Student: The target is an MliC family protein from Paludibaculum: MLLASTLASATDLVVTLPGSKLLSRKVVQYSCDASAVKIGLPAVPFDVEYINGSGNNLATVPILGGLLIFANVSSASGARYAAQQYIWWEAKGSATLYLDSPAQKDKSVCQPVTRK

The starting binder is an antibody Fv: VH: EVQLQQSGPELVQPGASVKISCKTSGYTFTNSNVHWVKQSHGKSLEWIGGIDPEDGKTSYKQSFKDKATLTVDKSSSTAYMELNSLTSEDSAVYYCATLLFAYWGQGTLVTVSA VL: DILLTQSPAILSVSPGERVSFSCRASQSVYNFLHWFQQRINGSPRLLIEYASRLASGIPSRFSGSGSGTDFTLTINSVESEDIADYYCQQLLSEENTFGSGTKLEIK

Modelled complex:
């Protein structure tokens, strides 16, 4: 009996970091306000993975049916992450996605979903 | 239900000004820019400018910087566009749009009498 | 400024035919391109967002493809209600440029 193969295509991104330290990974599920879909977020709750270690702080956020890797950038408060024209800002238990360009100042506010 | 309701048609004389309103409902007004678009009869759509309702910051197409002034009233969730020094070239339908152009007003016809 | 060139200016087809609309950008806009329908006396209606995502409430006969500089809107089987002007719009730059439009006529 042959195993059924998946039809979905996927691409791995592998970056070898120096040293032997393990990366910390944490997944948070979010539900967002009514603006989410227009700015590119899923209409249903979705996972964001925070990856930390070896001098790197990343967040992976589903955008427009794909996954964007956000890199942490400096912030006066909370954690601010950037990818393309997007800013993912996490503070005080919530997160906000901004489409941060001169032409588009749209945002969506997201809350962690309690498990269950 | 997102709705953008624009003020009614305007018939004006050359040299006058007109102020068009765009009352919004059904979404958080401060979450999305309001944009204004011109369409002359039989012509394409032309972006005029946009305004961030949170702080009132505006951006304009260069050709409209001296023609249009965008403002908002947060308490009524209403955006405004004022067109000054009107000429026959300003006769057009003017639209407001929001939520990354997903929702549009019904349009406001401005006719500048020759 | 980013220039959007739509071609052809007019498409004339029979009901049930497949039709494609072209939009070319003067520089890459990645996937920041929307497609709109405008029927006579109507406001623009968002059909496709981000080059390929069907907007809410839009029939599945509409689809979009492309990225970068070359984009296509397709109606798989044209219906009489599809008589309209069709516009592309880029949302990458501040000006939010629209194309000149393509008119769809039914024979």
């Amino acid at each position: 009996m042959l195993l059924a193969s998946t039809l979905a295509s996927a691409t791995d991104l592998v970056v070898t970091l120096p040293g032997s330290k393990l990366l910390s990974r944490k997944v948070v599920q979010y539900s967002c306000d009514a603006s989410a879909v227009k700015i590119g977020l899923p209409a249903v709750p979705f996972d964001v993975e925070y990856i930390n270690g070896s001098g790197n702080n990343l967040a992976t956020v589903p955008i427009l049916g794909g996954l964007l890797i956000f890199a942490n950038v400096s912030s006066a408060s909370g954690a601010r992450y950037a990818a393309q024209q997007y800013i993912w800002w996490e503070a005080k238990g919530s997160a906000t996605l901004y489409l941060d360009s001169p032409a588009q100042k749209d945002k969506s506010v997201c809350q962690p979903v309690t498990r269950k | 239900e997102v709705q953008l309701q624009q003020s009614g048609p305007e018939l004006v004389q050359p040299g006058a000004s007109v102020k068009i309103s765009c009352k919004t409902s059904g979404y958080t007004f401060t979450n999305s820019n309001v944009h204004w678009v011109k369409q002359s009869h039989g012509k394409s759509l032309e972006w005029i400018g946009g305004i961030d309702p949170e702080d009132g910051k505006t951006s304009y197409k260069q050709s409209f910087k001296d023609k249009a002034t965008l403002t908002v009233d947060k308490s009524s969730s209403t955006a405004y566009m004022e067109l000054n020094s009107l000429t026959s070239e300003d006769s057009a339908v003017y639209y407001c749009a929001t939520l990354l152009f997903a929702y549009w007003g019904q349009g406001t016809l401005v006719t500048v009498s020759a | 400024d980013i220039l959007l060139t739509q071609s052809p200016a007019i498409l004339s087809v029979s009901p049930g035919e497949r039709v494609s609309f072209s939009c070319r950008a003067s520089q890459s806009v990645y996937n920041f391109l929307h497609w709109f329908q405008q029927r006579i006396n109507g406001s623009p209606r968002l059909l496709i967002e981000y080059a390929s995502r069907l907007a809410s409430g839009i029939p599945s006969r509409f689809s979009g493809s492309g990225s970068g500089t070359d984009f296509t809107l397709t109606i798989n089987s044209v219906e009489s209600e599809d008589i309209a002007d069709y516009y592309c719009q880029q949302l990458l730059s501040e000006e939010n440029t629209f194309g000149s439009g393509t008119k769809l006529e039914i024979k």

Where do they meet?

Tutor: The site spans the target's helical V37 to I39, strand residues such as Y86 and L99, and loops carrying L64, Q84, Q85 and S101 to D106. Binder residues are marked HC or LC, for heavy or light chain, and numbered sequentially along each. Every structure and outcome here comes from a prediction model, not from measurement. Each variant is compared with the incumbent, the best design so far.

Student: Take HC S32N with LC F32L/Y50D/L91Q. HC S32 hydrogen-bonds to target D106. LC F32 rests on Q85, LC Y50 bonds to the K38 backbone and lies against L64, and LC L91 grazes Q104.

Tutor: This variant ranks lower and has no reliable pose. Losing aromatic surface may hurt, but no single change can be blamed.

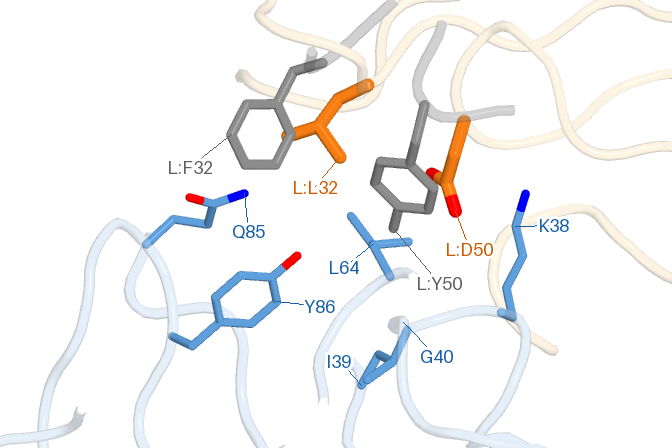
LC Y50D and F32L near target K38, L64 and Q85, with old side chains gray, new ones orange and target residues blue. These views use one predicted model apiece and draw its polar contacts as dashes; some don't hold up in repeat predictions, and the text doesn't count them.

Student: What about HC N31T, in CDR-H1? The asparagine hydrogen-bonds to target D33, and lies against K107 with a backbone bond to it.

Tutor: It is inferior by the score, and its placement is uncertain. In this setting, threonine may be unable to replace the bond to D33.

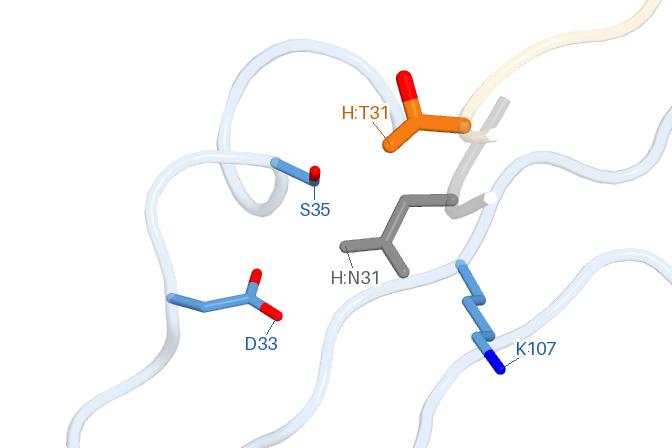
HC N31T with target D33, S35 and K107.

Student: And HC N33E/H35Y with LC L91S/E94Y? HC N33 bonds to the target's A103 backbone and D106 and leans on K105. HC H35 brushes A103 and Q104, LC L91 brushes Q104, and LC E94 covers P102 and A103.

Tutor: The set is predicted to be damaging, with no dependable pose. All these changes face one target loop and might crowd it, though their effects can't be separated.

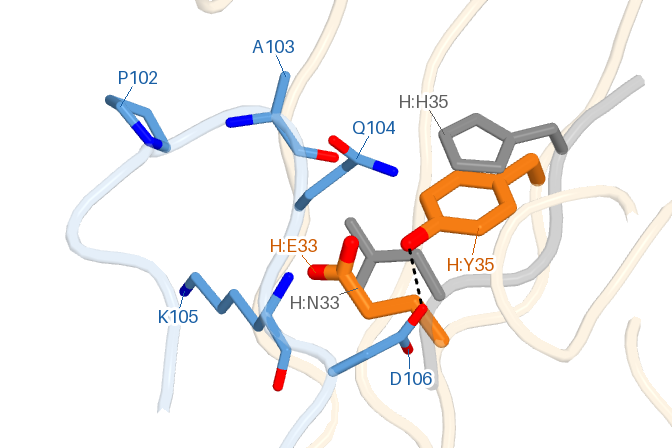
HC N33E and H35Y beside target P102 to D106.

Student: How does LC E94M do alone? That CDR-L3 glutamate sits against target P102 and A103.

Tutor: It ranks higher and becomes the incumbent. The methionine lies on P102, and HC L100 gains contact with K38, while HC N33 loses its backbone bond to D106. Methionine plausibly fits the proline ring better than glutamate does.

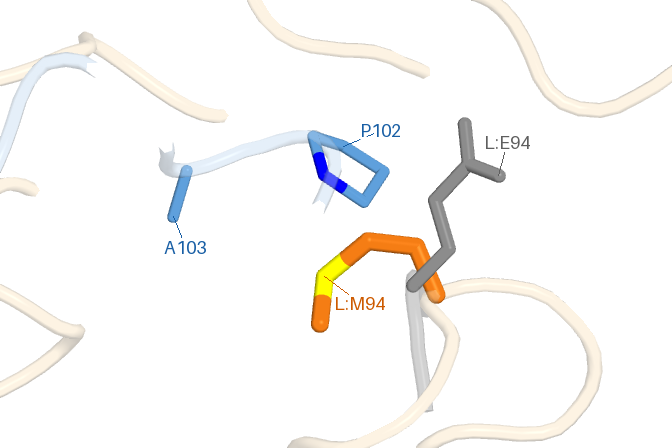
LC E94M with target P102 and A103.

Student: Consider HC A102Y in CDR-H3, where alanine only skims target K38.

Tutor: The variant ranks lower. The model can't settle on a pose, so I can only suggest that the ring is hard to accommodate in this background.

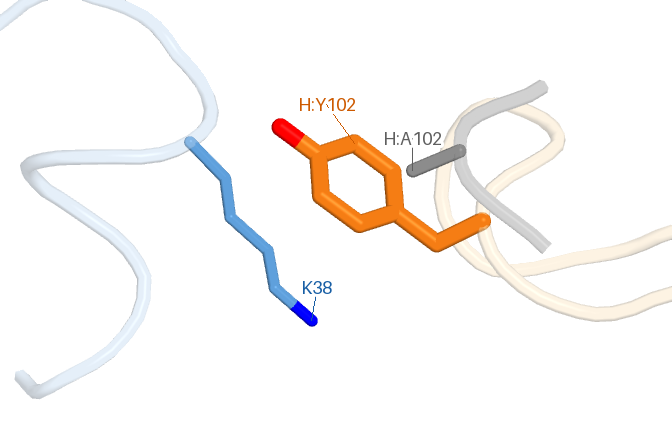
HC A102Y beside target K38.

Student: What happens with HC S32P, which removes the hydroxyl that bonds to target D106?

Tutor: It is predicted to be tolerated, ranking about level, so the incumbent stays. Proline just grazes target S35, and HC L100 loses K38. However, HC H35 now bonds to D106, while HC N33 contacts D106 and bonds to the K105 backbone. These neighbors seem to compensate.

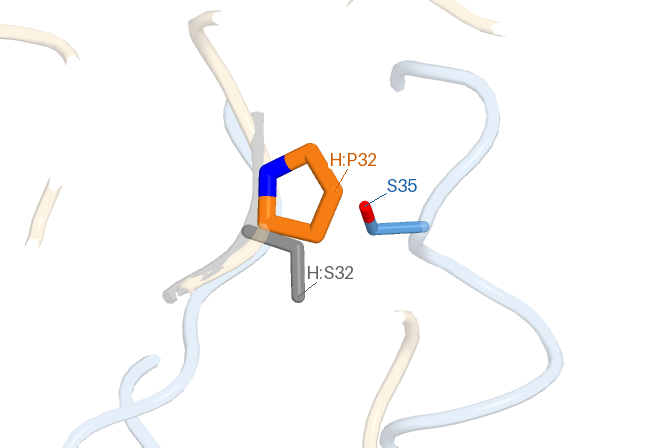
HC S32P near target S35, with the old binder laid onto the new pose.

Student: And HC S32K, putting a positive charge where serine bonds to target D106?

Tutor: It ranks far lower, without a trustworthy pose. A salt bridge is conceivable, but lysine is long, and the target's own K105 and K107 are nearby.

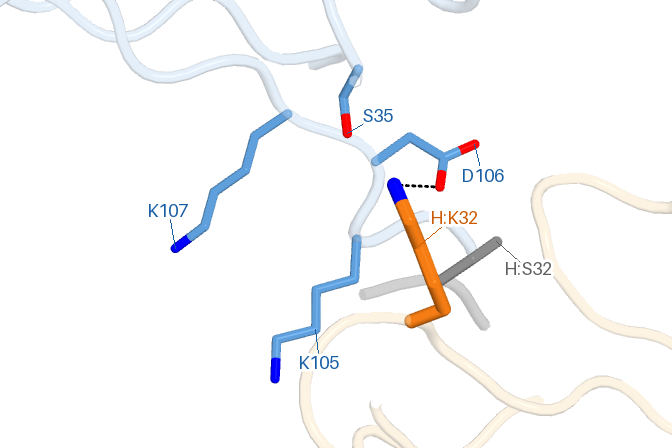
HC S32K among target S35, K105, D106 and K107.

Student: Then the opposite charge at that D106 contact, HC S32D?

Tutor: It too is far inferior by the score, and its pose is unresolved. Repulsion from D106 is plausible. With proline tolerated and both charges damaging, the position appears to want something compact and neutral.

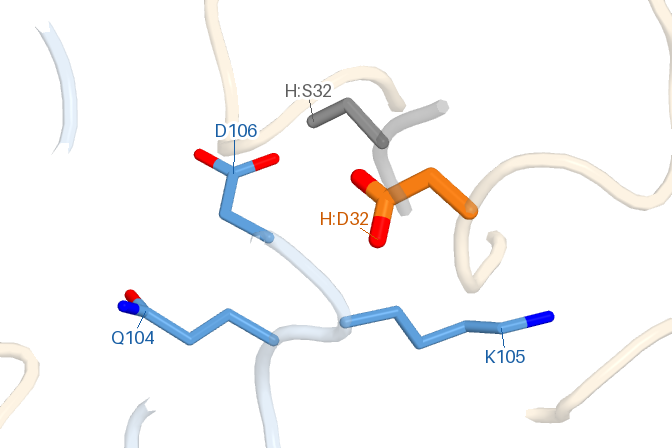
HC S32D with target Q104, K105 and D106.

Student: Suppose we pair HC N31T/A102Y. In the incumbent, the asparagine lightly touches target S35, K105 and D106, and the alanine lightly touches K38.

Tutor: The pair is predicted to be severely damaging, and no convincing pose emerges. Neither change rescues the other, and such faint original contacts don't explain the drop.

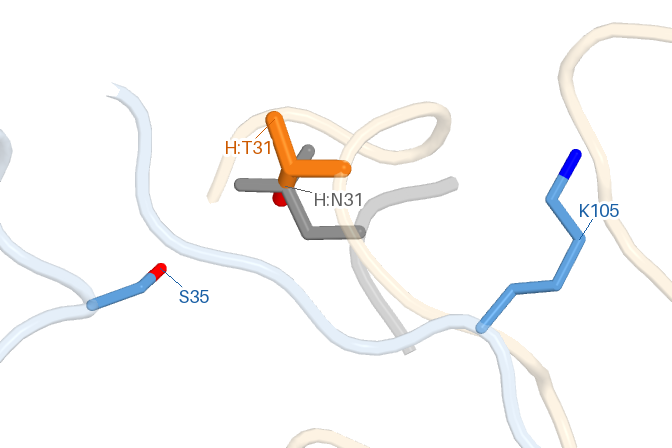
HC N31T near target S35 and K105.

Student: How about HC S59L with LC M94D? The CDR-H2 serine hardly reaches target P102, and the methionine rests on it.

Tutor: This variant is superior by the score, and both changes carry forward. The leucine covers P102 and A103, the aspartate keeps contact with P102, and HC D52 gains a salt bridge to K105. Leucine may supply the nonpolar cover this loop tip suits, but neither change is isolated.

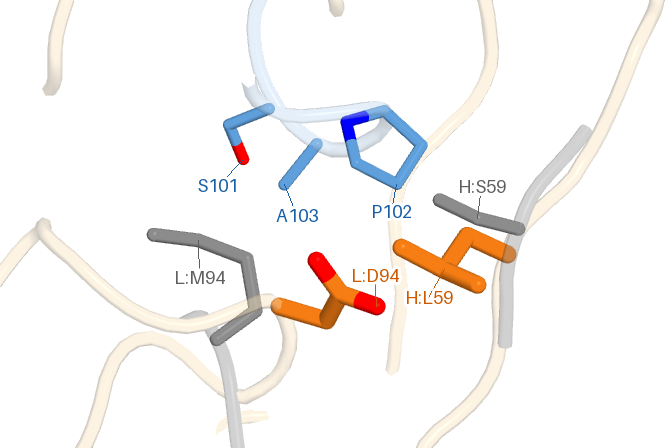
LC M94D and HC S59L around target S101, P102 and A103.

Student: What of HC L99G? That CDR-H3 leucine has only glancing contact with target K38 and D106.

Tutor: It ranks far lower. Glycine keeps those faint contacts, and HC N31 gains bonds to D33, S35 and K107. But the bonds from HC T30 to K105 and HC H35 to Q104 disappear, as does the HC D52 salt bridge. The leucine probably supports the loop geometry behind them.

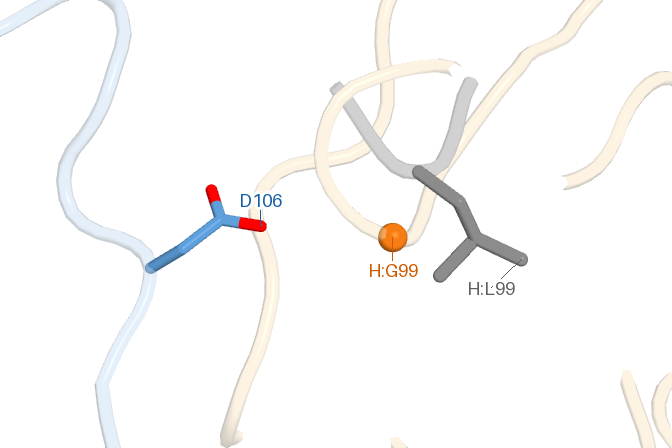
HC L99G near target D106.

Student: And LC N31K, at a CDR-L1 position with no consistent target contact?

Tutor: The ranking is essentially unchanged, and the change isn't kept. Lysine brushes target L64, and LC L92 gains a backbone bond to Q85. This edge position apparently has room for a long side chain.

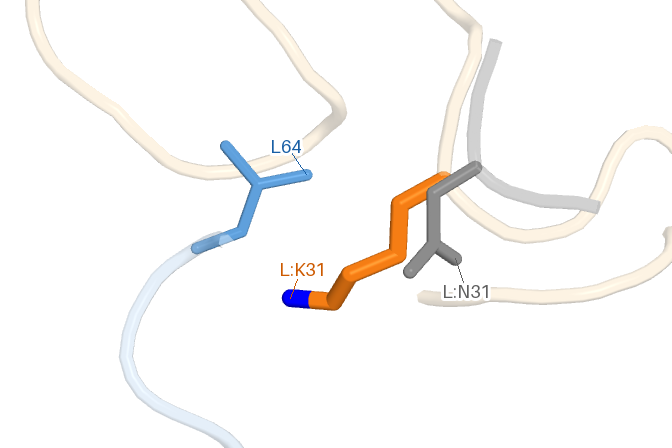
LC N31K beside target L64.

Student: Take HC H35Y with LC R53K. The histidine bonds to target Q104 and the A103 backbone. The arginine bonds to the V37 backbone and lies against L64.

Tutor: They are predicted to be strongly damaging, leaving the pose in doubt. Tyrosine may be too large for the histidine's place, and lysine lacks arginine's broad hydrogen-bonding group. Either could be responsible.

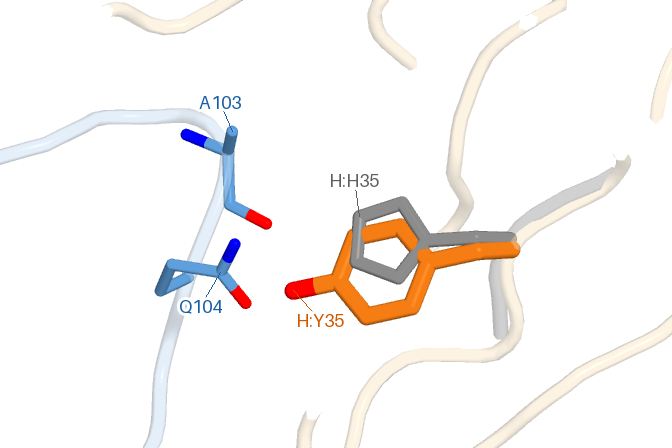
HC H35Y near target A103 and Q104, with the variant laid onto the earlier design's pose.

Student: How does HC A102Y fare on the present incumbent, where alanine still just skims target K38?

Tutor: It ranks lower. Here the tyrosine does lie against K38, and HC N33 gains a bond to the P102 backbone. Those added contacts don't account for the decline.

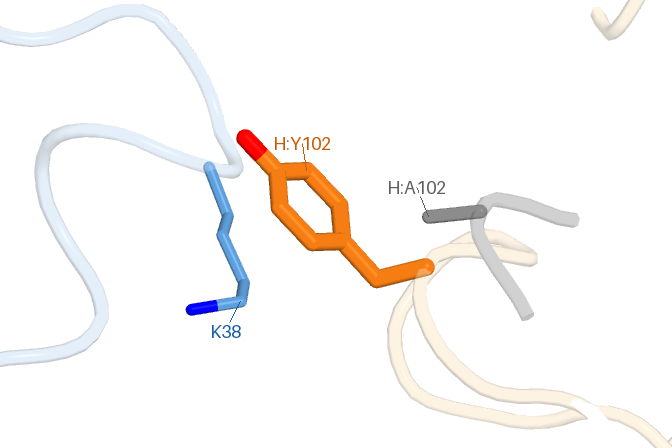
HC A102Y with target K38.

Student: And HC N31T on this incumbent? The asparagine now only grazes target K105 and D106.

Tutor: It ranks far higher and gives us a new incumbent. Threonine itself only brushes K38, K105 and D106. The gains lie elsewhere: LC Y30 meets Q85, LC Y50 meets I39, and LC R53 bonds to the K38 backbone. I infer that the whole Fv seats differently. The same change hurts the starting design, so its value seems to depend on the background, now including HC L59 and LC D94.

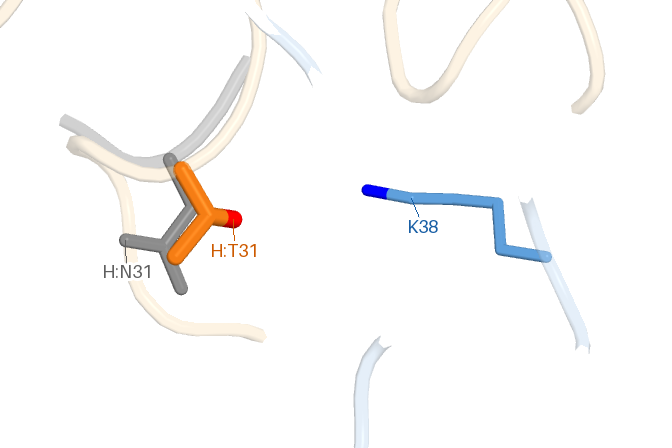
HC N31T near target K38.

Student: Consider HC T31N with LC N31G/L91R/D94E. The threonine brushes target K38, K105 and D106. LC N31 now bonds to Q85, the LC L91 backbone bonds to S101, and LC D94 rests on P102.

Tutor: The variant is far inferior by the score and lacks a credible pose. Undoing the threonine probably contributes, but the lost Q85 bond or the longer CDR-L3 side chains could also matter.

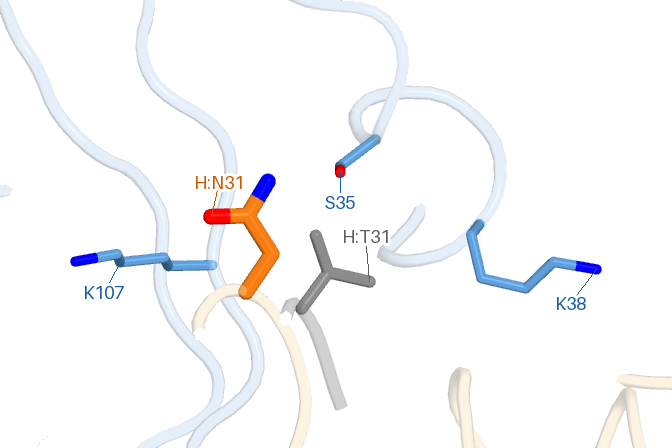
HC T31N with target S35, K38 and K107.

Student: What about HC A102Y with LC N31K/F32L/L92G? The alanine now has no lasting contact. LC N31 bonds to target Q85, LC F32 lies against Q85, L99 and Q104, and LC L92 contacts Q85 and bonds through its backbone to S101.

Tutor: The combination is predicted to be advantageous and is kept. The tyrosine lies on K38, the lysine contacts L64 and bonds to its backbone, the leucine meets Q85 and Y86, and the glycine barely reaches Q85. LC Y30 moves from Q85 to L68. HC L100 trades target L99 for K38, and HC H35 swaps packing on A103 for a bond to its backbone. Smaller residues at LC 32 and 92 may allow this rearrangement, but no change earns individual credit.

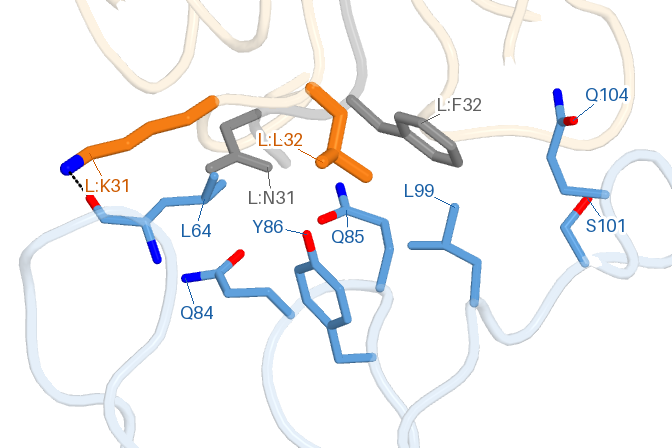
LC F32L and N31K near target L64, Q85, Y86, L99 and Q104.

Student: Which design is best overall?

Tutor: That one, carrying HC N31T/S59L/A102Y and LC N31K/F32L/L92G/E94D. It ranks far above the start, with a confidently predicted interface: VH: EVQLQQSGPELVQPGASVKISCKTSGYTFTTSNVHWVKQSHGKSLEWIGGIDPEDGKTLYKQSFKDKATLTVDKSSSTAYMELNSLTSEDSAVYYCATLLFYYWGQGTLVTVSA VL: DILLTQSPAILSVSPGERVSFSCRASQSVYKLLHWFQQRINGSPRLLIEYASRLASGIPSRFSGSGSGTDFTLTINSVESEDIADYYCQQLGSDENTFGSGTKLEIK

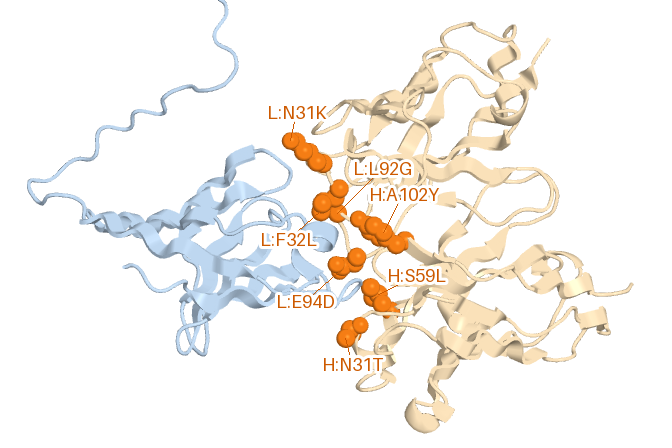
The final complex, with the target pale blue, the binder pale orange and side chains that differ from the start as orange spheres.

Student: So what does this target want from a binder?

Tutor: The predictions favor a close grip on its S101 to D106 loop. That means hydrogen bonds from HC S32, N33 and H35 and LC D94 and N96, acidic HC D52 and E54 against K105, and nonpolar HC L59 over P102 and A103.

Around target V37 to I39, they favor leucines at HC 99 and 100 along K38, with LC Y50 and R53 bonding to the backbone. CDR-L1 covers target L64, L68 and Q84 to Y86 with tyrosine, lysine and leucine.

They disfavor either charge at HC 32 and glycine at HC 99. Tyrosine at HC 35 is suspect, though it appears only alongside other changes. Threonine at HC 31 and tyrosine at HC 102 are conditional: both rank lower in some backgrounds, so they are favored only with suitable partners.